User: The target is Veg protein from Bacillota, possibly just one domain of it, and the binder is a nanobody.

Target sequence: MAGKEVLATIREDLEARVGQKVRLRANRGRKKILEKTGILEKTYPNIFVIRLEESRSPERRISFSYTDVLTNTVELTIEGENGIKRLGTRG

Starting design: QVQLVESGGRLVQTGGSLRLSCAASGDTFSILAVGWFRQAPGKEREFVAAINIKGGITYYADSVAGRFTISRDNAKNTVALQMNSLKPEDTAIYYCAAMVGPDIEELFKYWGQGTQVTVSS

Modelled complex:
Amino acid sequence: MAGKEVLATIREDLEARVGQKVRLRANRGRKKILEKTGILEKTYPNIFVIRLEESRSPERRISFSYTDVLTNTVELTIEGENGIKRLGTRG
Amino acid sequence: QVQLVESGGRLVQTGGSLRLSCAASGDTFSILAVGWFRQAPGKEREFVAAINIKGGITYYADSVAGRFTISRDNAKNTVALQMNSLKPEDTAIYYCAAMVGPDIEELFKYWGQGTQVTVSS
């Protein structure tokens, strides 16, 4: 299946960063943009889960597919030792 | 419908550099991502690099990370693969491919015919 390796590459990048703080920017449909921070909690074969950082309520969880990352439907930025680093490399 | 044409493949020496180009025509506004793939004789086709068109975010196979750079020129409807520090194991036919929808069963629907890259010792 062509393209399976691309999704696996994205999954492997995320697996290496489980537990790290992420910022996400995602199209929620109907022209609404979700911008939140959270912790990359877990990866599964087809999706990954982010536990959102929220100040007023129990933290919610949200999931995305690896295709969502590939198409830039969700854009992830990982906080690293040297500041903020976007998942993948900017072109 | 989308048509893709690769160019730039040739014979180079180990340690050399080469730039491949992928020109897109047809329904180019539908393209969400472009990938480069390669197939060496007797091996399965493997992923090399990909770029999403809207965000410009890139992804690389471990075997080429740090040596290859994928880039886009949306005005010319082209995607390029800059290959540096070439090794004999990079010898392959290189294909570009386009993703136009989120169909997980066929992520990259349109493919070029390929361009041969040969890296000599």

How does this design sit?

Advisor: All structures and outcomes here are computed, and none is measured. Numbering runs sequentially along each chain, without an antibody scheme.

The binder's F37, F47 and W111 in the framework, with I104, L107 and F108 in CDR3, cover the target's helical stretch from A2 to L7. Binder L32, A33, N52 and M99 gather around target L70, T71 and N72. In CDR2, Y59 touches target I10, L70 and G88, while G56 to T58 run along the target's tail.

User: What does the first trial, A33→S in CDR1, do?

Advisor: It ranks far lower, and the prediction cannot place the binder reliably. A33 rests against target L70, so a polar hydroxyl may be poorly suited to this close, greasy contact.

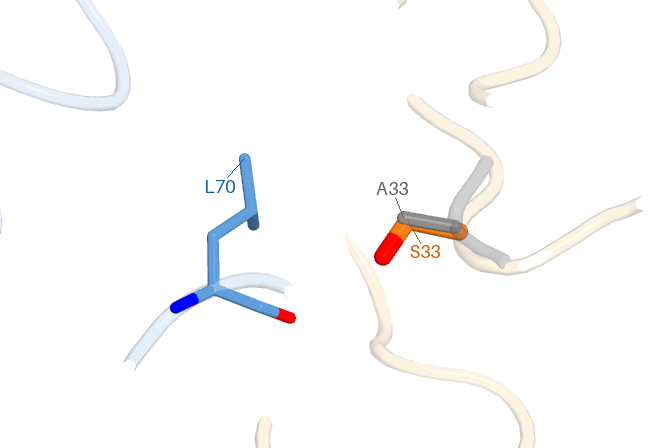
A33→S overlaid on the earlier pose beside target L70, with the old side chain gray, the new one orange and target residues blue. Each close-up shows one of several predicted models, with close polar atoms joined by dashes; the description keeps to bonds found in a majority of the models.

User: What about L107→Y/F108→W in CDR3?

Advisor: Predicted binding is about unchanged, so the starting design stays. The old pair covers target G3, V6 and L7. In a different pose, Y107 meets target I10 and V69 and hydrogen-bonds to D13, while W108 bonds to the target's L70 backbone. The new contacts seem only to replace the old.

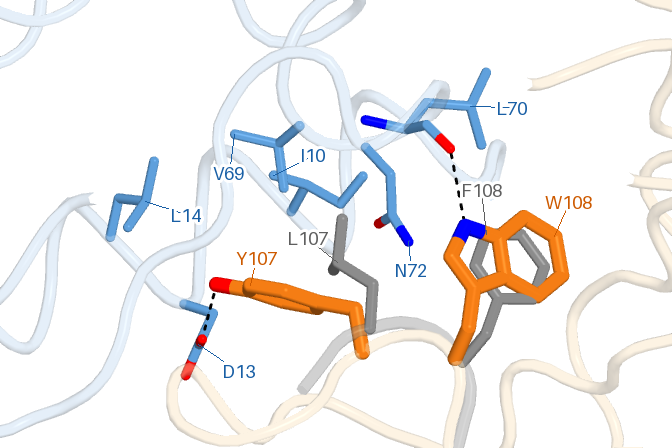
L107→Y/F108→W near target I10, D13, V69 and L70, with the old binder overlaid on the new pose.

User: And Y59→R/P102→F?

Advisor: This comes out far behind in the prediction, with no dependable placement. Y59 in CDR2 lies against target I10, L70 and G88, whereas P102 in CDR3 only grazes target T67. A charge on that nonpolar patch is a plausible culprit, but this trial cannot separate the substitutions.

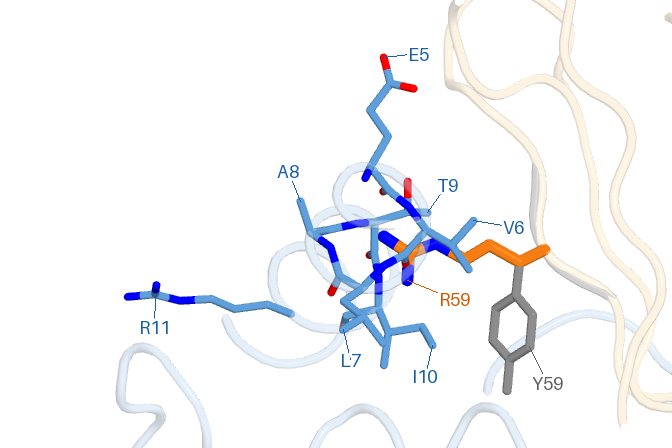
Y59→R overlaid on the earlier pose, near target E5 through R11.

User: How does M99→V/I104→P in CDR3 fare?

Advisor: It ranks higher and becomes the running best. Oddly, both positions touch less: V99 only brushes target L70 and T71, and P104 trades target L7 for a faint contact with T67. Elsewhere, binder L107 gains target L70, and F37 and F108 gain A2, though F37 loses G3 and Y59 loses L70. A smaller residue and a rigid proline may help the loop settle, but neither earns separate credit.

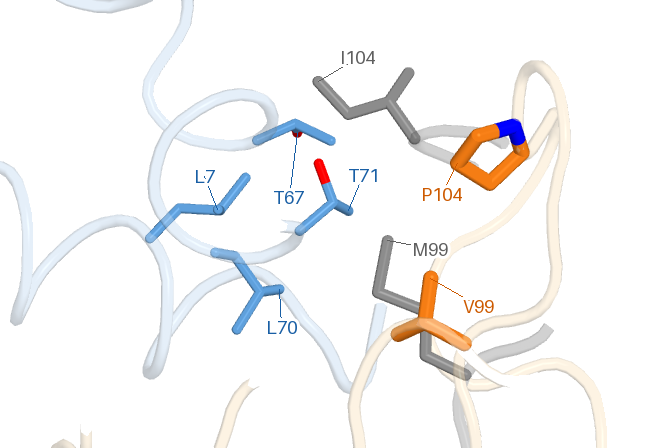
M99→V/I104→P with target L7, T67, L70 and T71.

User: What happens with L32→M/K54→R?

Advisor: The ranking hardly moves, and neither is kept. M32 in CDR1 meets target T71 as leucine does, and R54 in CDR2 skims target N72 as lysine does. Both preserve the original chemistry.

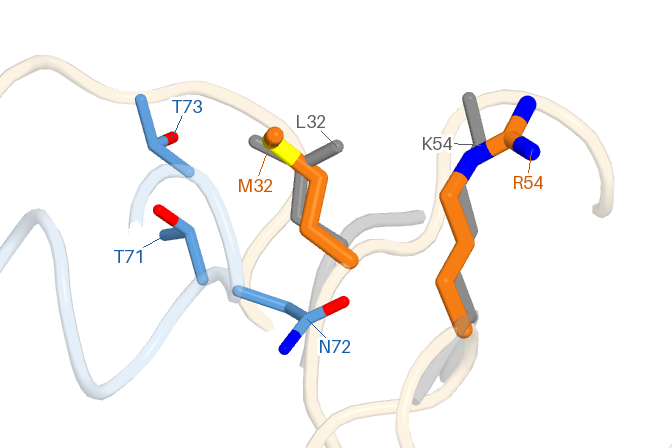
L32→M/K54→R beside target T71, N72 and T73.

User: And Y59→R by itself?

Advisor: It is computed to be strongly unfavorable, and no reliable pose emerges. Arginine alone is therefore enough to cause a large drop. Tyrosine covers target I10 and G88, where a charged group probably finds too little compensation for shedding water.

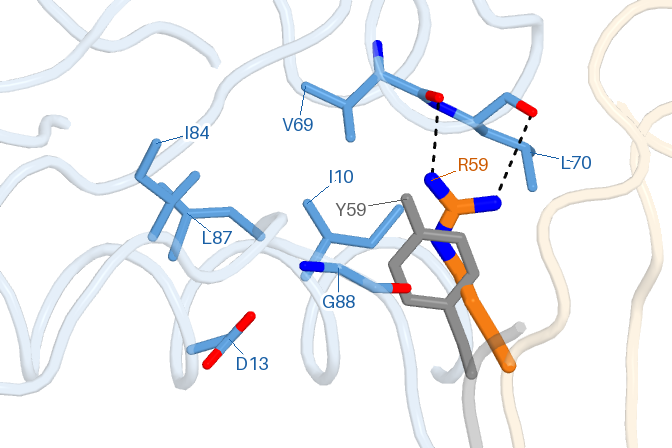
Y59→R near target I10, V69, L70 and G88.

User: What does I57→V in CDR2 do?

Advisor: It ranks about level and is not carried forward. In the running best, I57 has no consistent target contact. Valine touches target R86 and G88, but that apparently adds little.

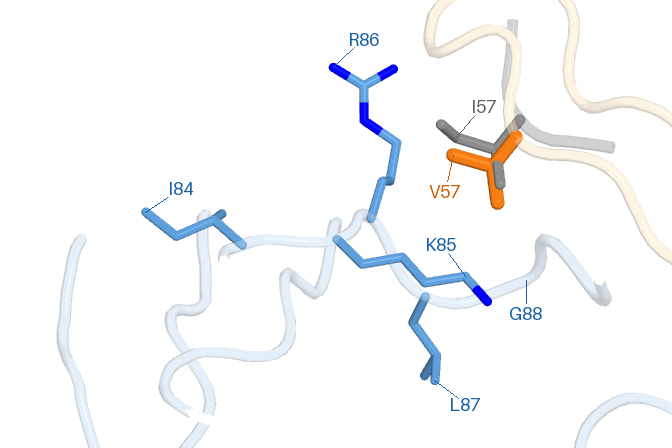
I57→V beside target R86, L87 and G88.

User: How about K54→Y/I57→D?

Advisor: Predicted binding is reduced. Y54 still only skims target N72, while D57 forms a new salt bridge with target R86. Binder Y59 regains target L70 as F108 loses it. An exposed salt bridge may be worth little, though either substitution could cause the decline.

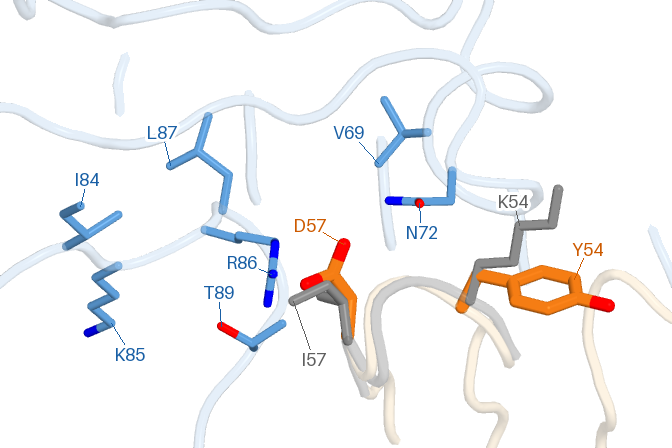
K54→Y/I57→D with target N72 and R86.

User: And N52→W/I57→W, both in CDR2?

Advisor: The pair ranks far lower, with the binder's position left uncertain. N52 hydrogen-bonds to the target's V69 backbone and sits against N72. Tryptophan may be too bulky there, although the second one, at the previously unengaged position 57, could contribute.

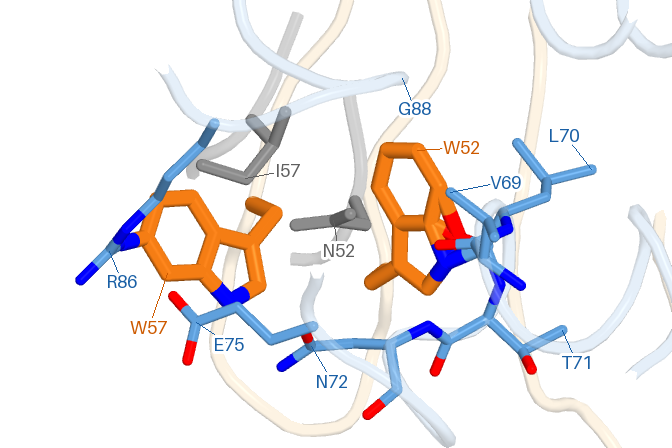
N52→W/I57→W near target V69, N72, R86 and G88.

User: What about L32→Q/K54→R?

Advisor: Predicted binding is essentially unchanged, so the running best stands. Q32 keeps the contact with target T71, and R54 leans more fully against target N72. Position 32 seems to accept polar and nonpolar side chains alike.

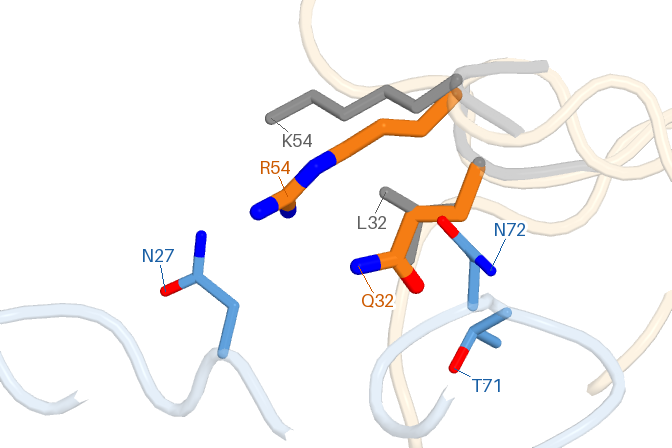
L32→Q/K54→R beside target T71 and N72.

User: How does V99→H/L107→F in CDR3 come out?

Advisor: It is predicted to bind much worse. H99 presses against target T71, and F107 adds target K4 and V6 to leucine's contacts. Despite further framework contacts, binder N52 loses its bond to target V69, and F108 and W111 lose target A2. The added bulk may nudge the binder off its established contacts.

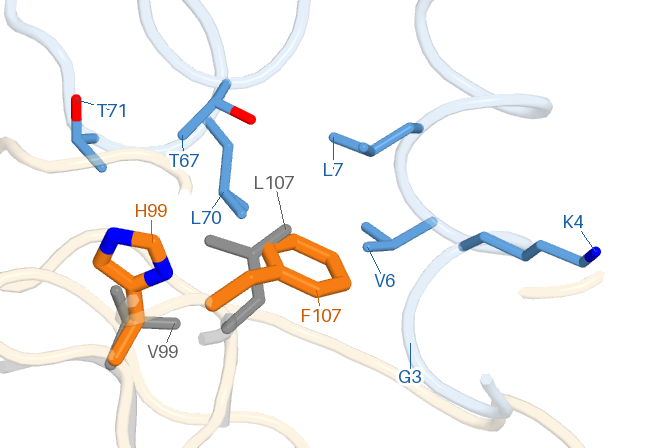
V99→H/L107→F with target G3, K4, V6, L7, L70 and T71.

User: And A33→K/N52→D?

Advisor: It falls far behind in the prediction, without a trustworthy pose. Lysine puts a long, charged chain where alanine meets target L70. Aspartate lacks the amide NH with which asparagine can bond to the target's V69 carbonyl. Either might suffice.

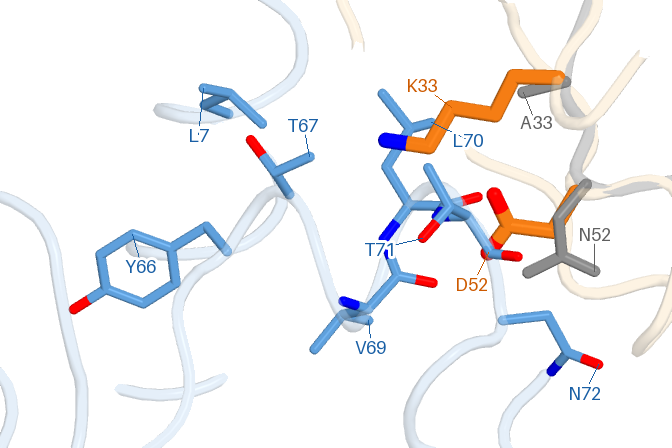
A33→K/N52→D overlaid on the earlier pose, near target V69, L70 and N72.

User: What does I57→F/P102→R do?

Advisor: It comes out ahead in the prediction and is the new running best. Neither old residue holds a consistent contact. F57 now spreads over target E75, R86, L87 and G88, while R102 meets target T71 and hydrogen-bonds to T73. Binder T58 gains a backbone bond with target T89 and Y59 gains V69, though L107 loses L70. Both substitutions plausibly help, but their shares are unknown.

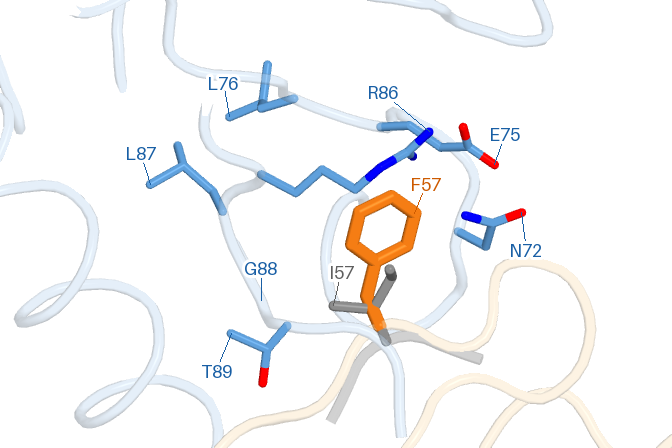
I57→F with target E75, R86, L87 and G88.

User: How about N52→H/G56→P in CDR2?

Advisor: Predicted binding is sharply reduced. H52 bonds to the target backbone at L70 as well as V69, yet binder A33 loses target L70. P56 touches target R86 but, lacking a backbone NH, gives up glycine's bond with target G91. These losses may outweigh the gains, which include binder Y60 meeting target G91 and L107 regaining L70.

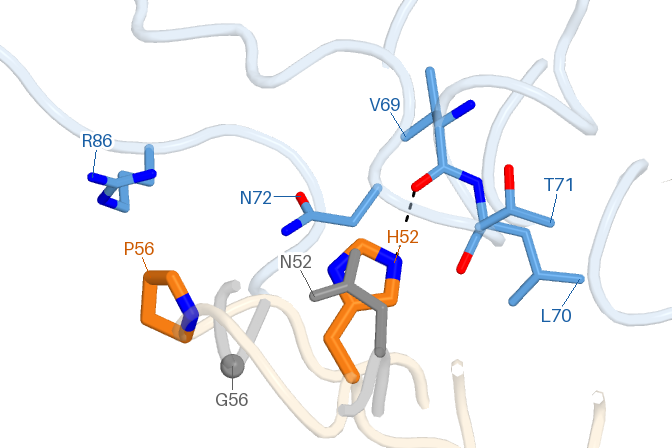
N52→H/G56→P with target V69, L70, N72 and R86.

User: And N52→Y alone?

Advisor: It ranks far lower, and the model finds no convincing pose. Asparagine's small amide bonds to the target's V69 backbone right beside N72, and a large ring probably cannot fit that geometry.

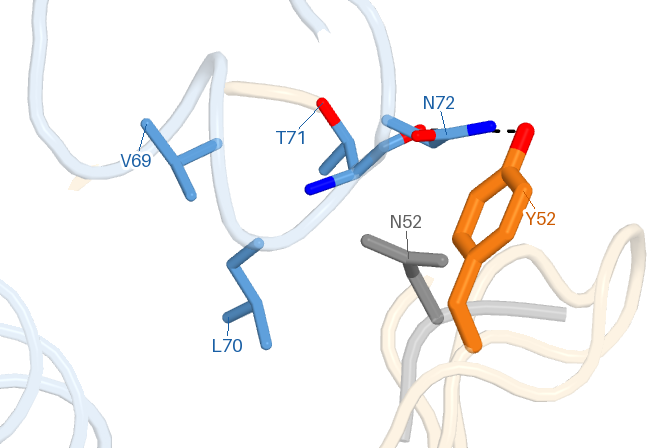
N52→Y beside target V69 through N72.

User: What happens with T58→Y in CDR2?

Advisor: This is computed to be unfavorable. Tyrosine pairs its backbone with target G88 and T89, but threonine's additional hydrogen bonds to target T89 disappear. A short hydroxyl side chain seems to suit the tail better.

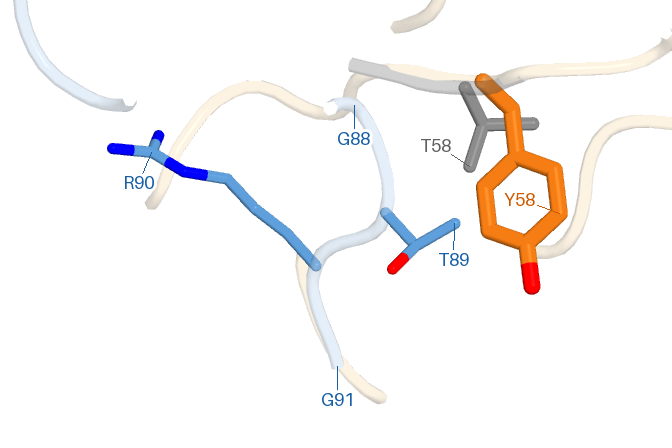
T58→Y along target G88 through G91.

User: And A33→R/P104→L?

Advisor: The variant is predicted to bind far worse and cannot be placed with confidence. Arginine probably crowds target L70, consistent with the other replacements of A33. P104 only grazes target L7 and T67, but losing its rigidity could also matter.

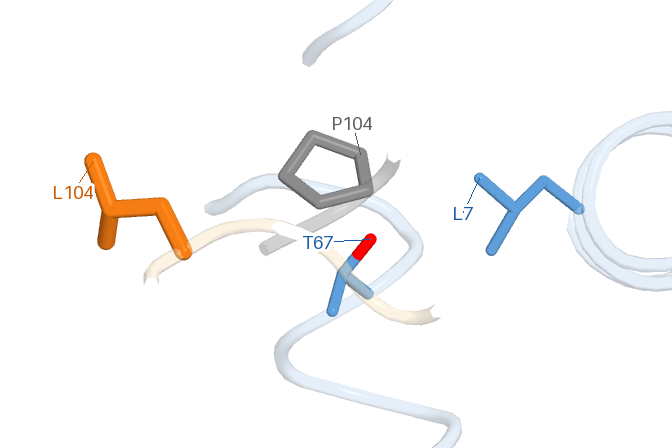
P104→L overlaid on the earlier pose, near target L7 and T67.

User: What about Y59→I?

Advisor: Predicted binding is improved, making this the running best. Tyrosine touches target I10, V69 and G88, whereas isoleucine lies along the helix at T9, I10 and D13. Binder F57 shifts from target E75 and R86 onto I10 and V69, and T58 loses its backbone pairing with target T89. The smaller nonpolar residue seems to make room for F57 on the hydrophobic patch.

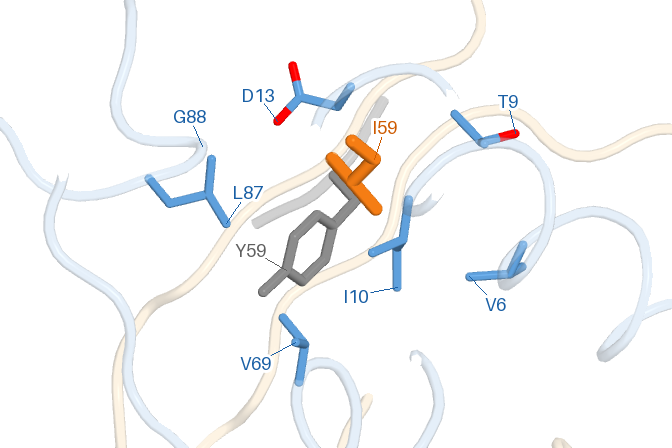
Y59→I with target T9, I10, D13 and V69.

User: How does F57→L/L107→S fare?

Advisor: It ranks lower and is not kept. L57 retains target L87 but loses I10, V69 and G88. S107 only brushes target G3 and L70, giving up L7. Binder I59 also loses target D13, and F108 loses L70. Both substitutions shrink nonpolar contact, so either may be responsible.

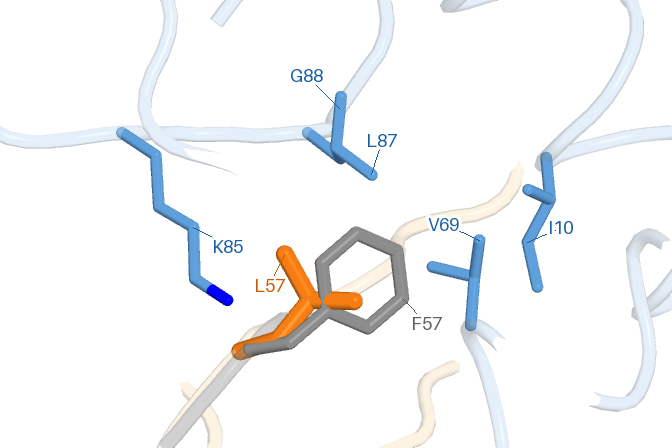
F57→L near target I10, V69, L87 and G88.

User: Which design is best overall?

Advisor: The one carrying I57→F/Y59→I/M99→V/P102→R/I104→P. It ranks far higher than the start, and its interface is predicted with confidence.

Final sequence: QVQLVESGGRLVQTGGSLRLSCAASGDTFSILAVGWFRQAPGKEREFVAAINIKGGFTIYADSVAGRFTISRDNAKNTVALQMNSLKPEDTAIYYCAAVVGRDPEELFKYWGQGTQVTVSS

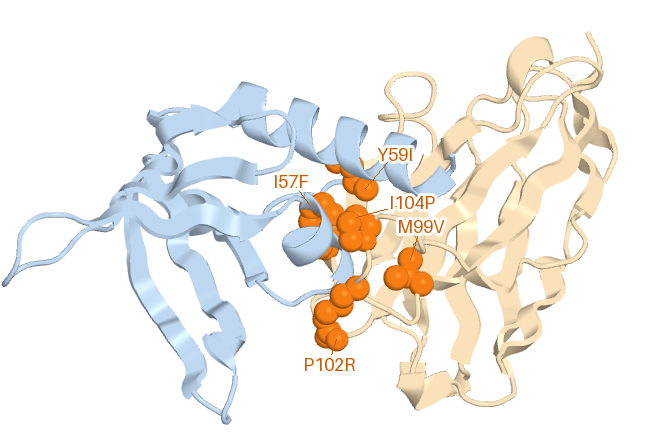
The whole final complex, target pale blue and binder pale orange, with side chains that differ from the start as orange spheres.

User: What does this target want from a binder?

Advisor: The predictions favor nonpolar cover for the target's first helix and its V69 and L70. Binder F37, F47, L107, F108 and W111 supply much of it, with compact isoleucine at 59 and phenylalanine at 57 sharing target I10. Near target V69 and L70, they favor tiny alanine at 33 and asparagine's amide at 52. Threonine at 58 suits the target's tail, and arginine at 102 reaches target T73. V99 and P104 are favored as a pair, while positions 32 and 54 seem more tolerant.

The predictions disfavor serine at 33, tyrosine at 52 or 58, and arginine at 59. Paired substitutions also caution against bulk or charge at 33, other replacements at 52, proline at 56, enlarging 99 and 107 together, and shrinking 57 and 107 together.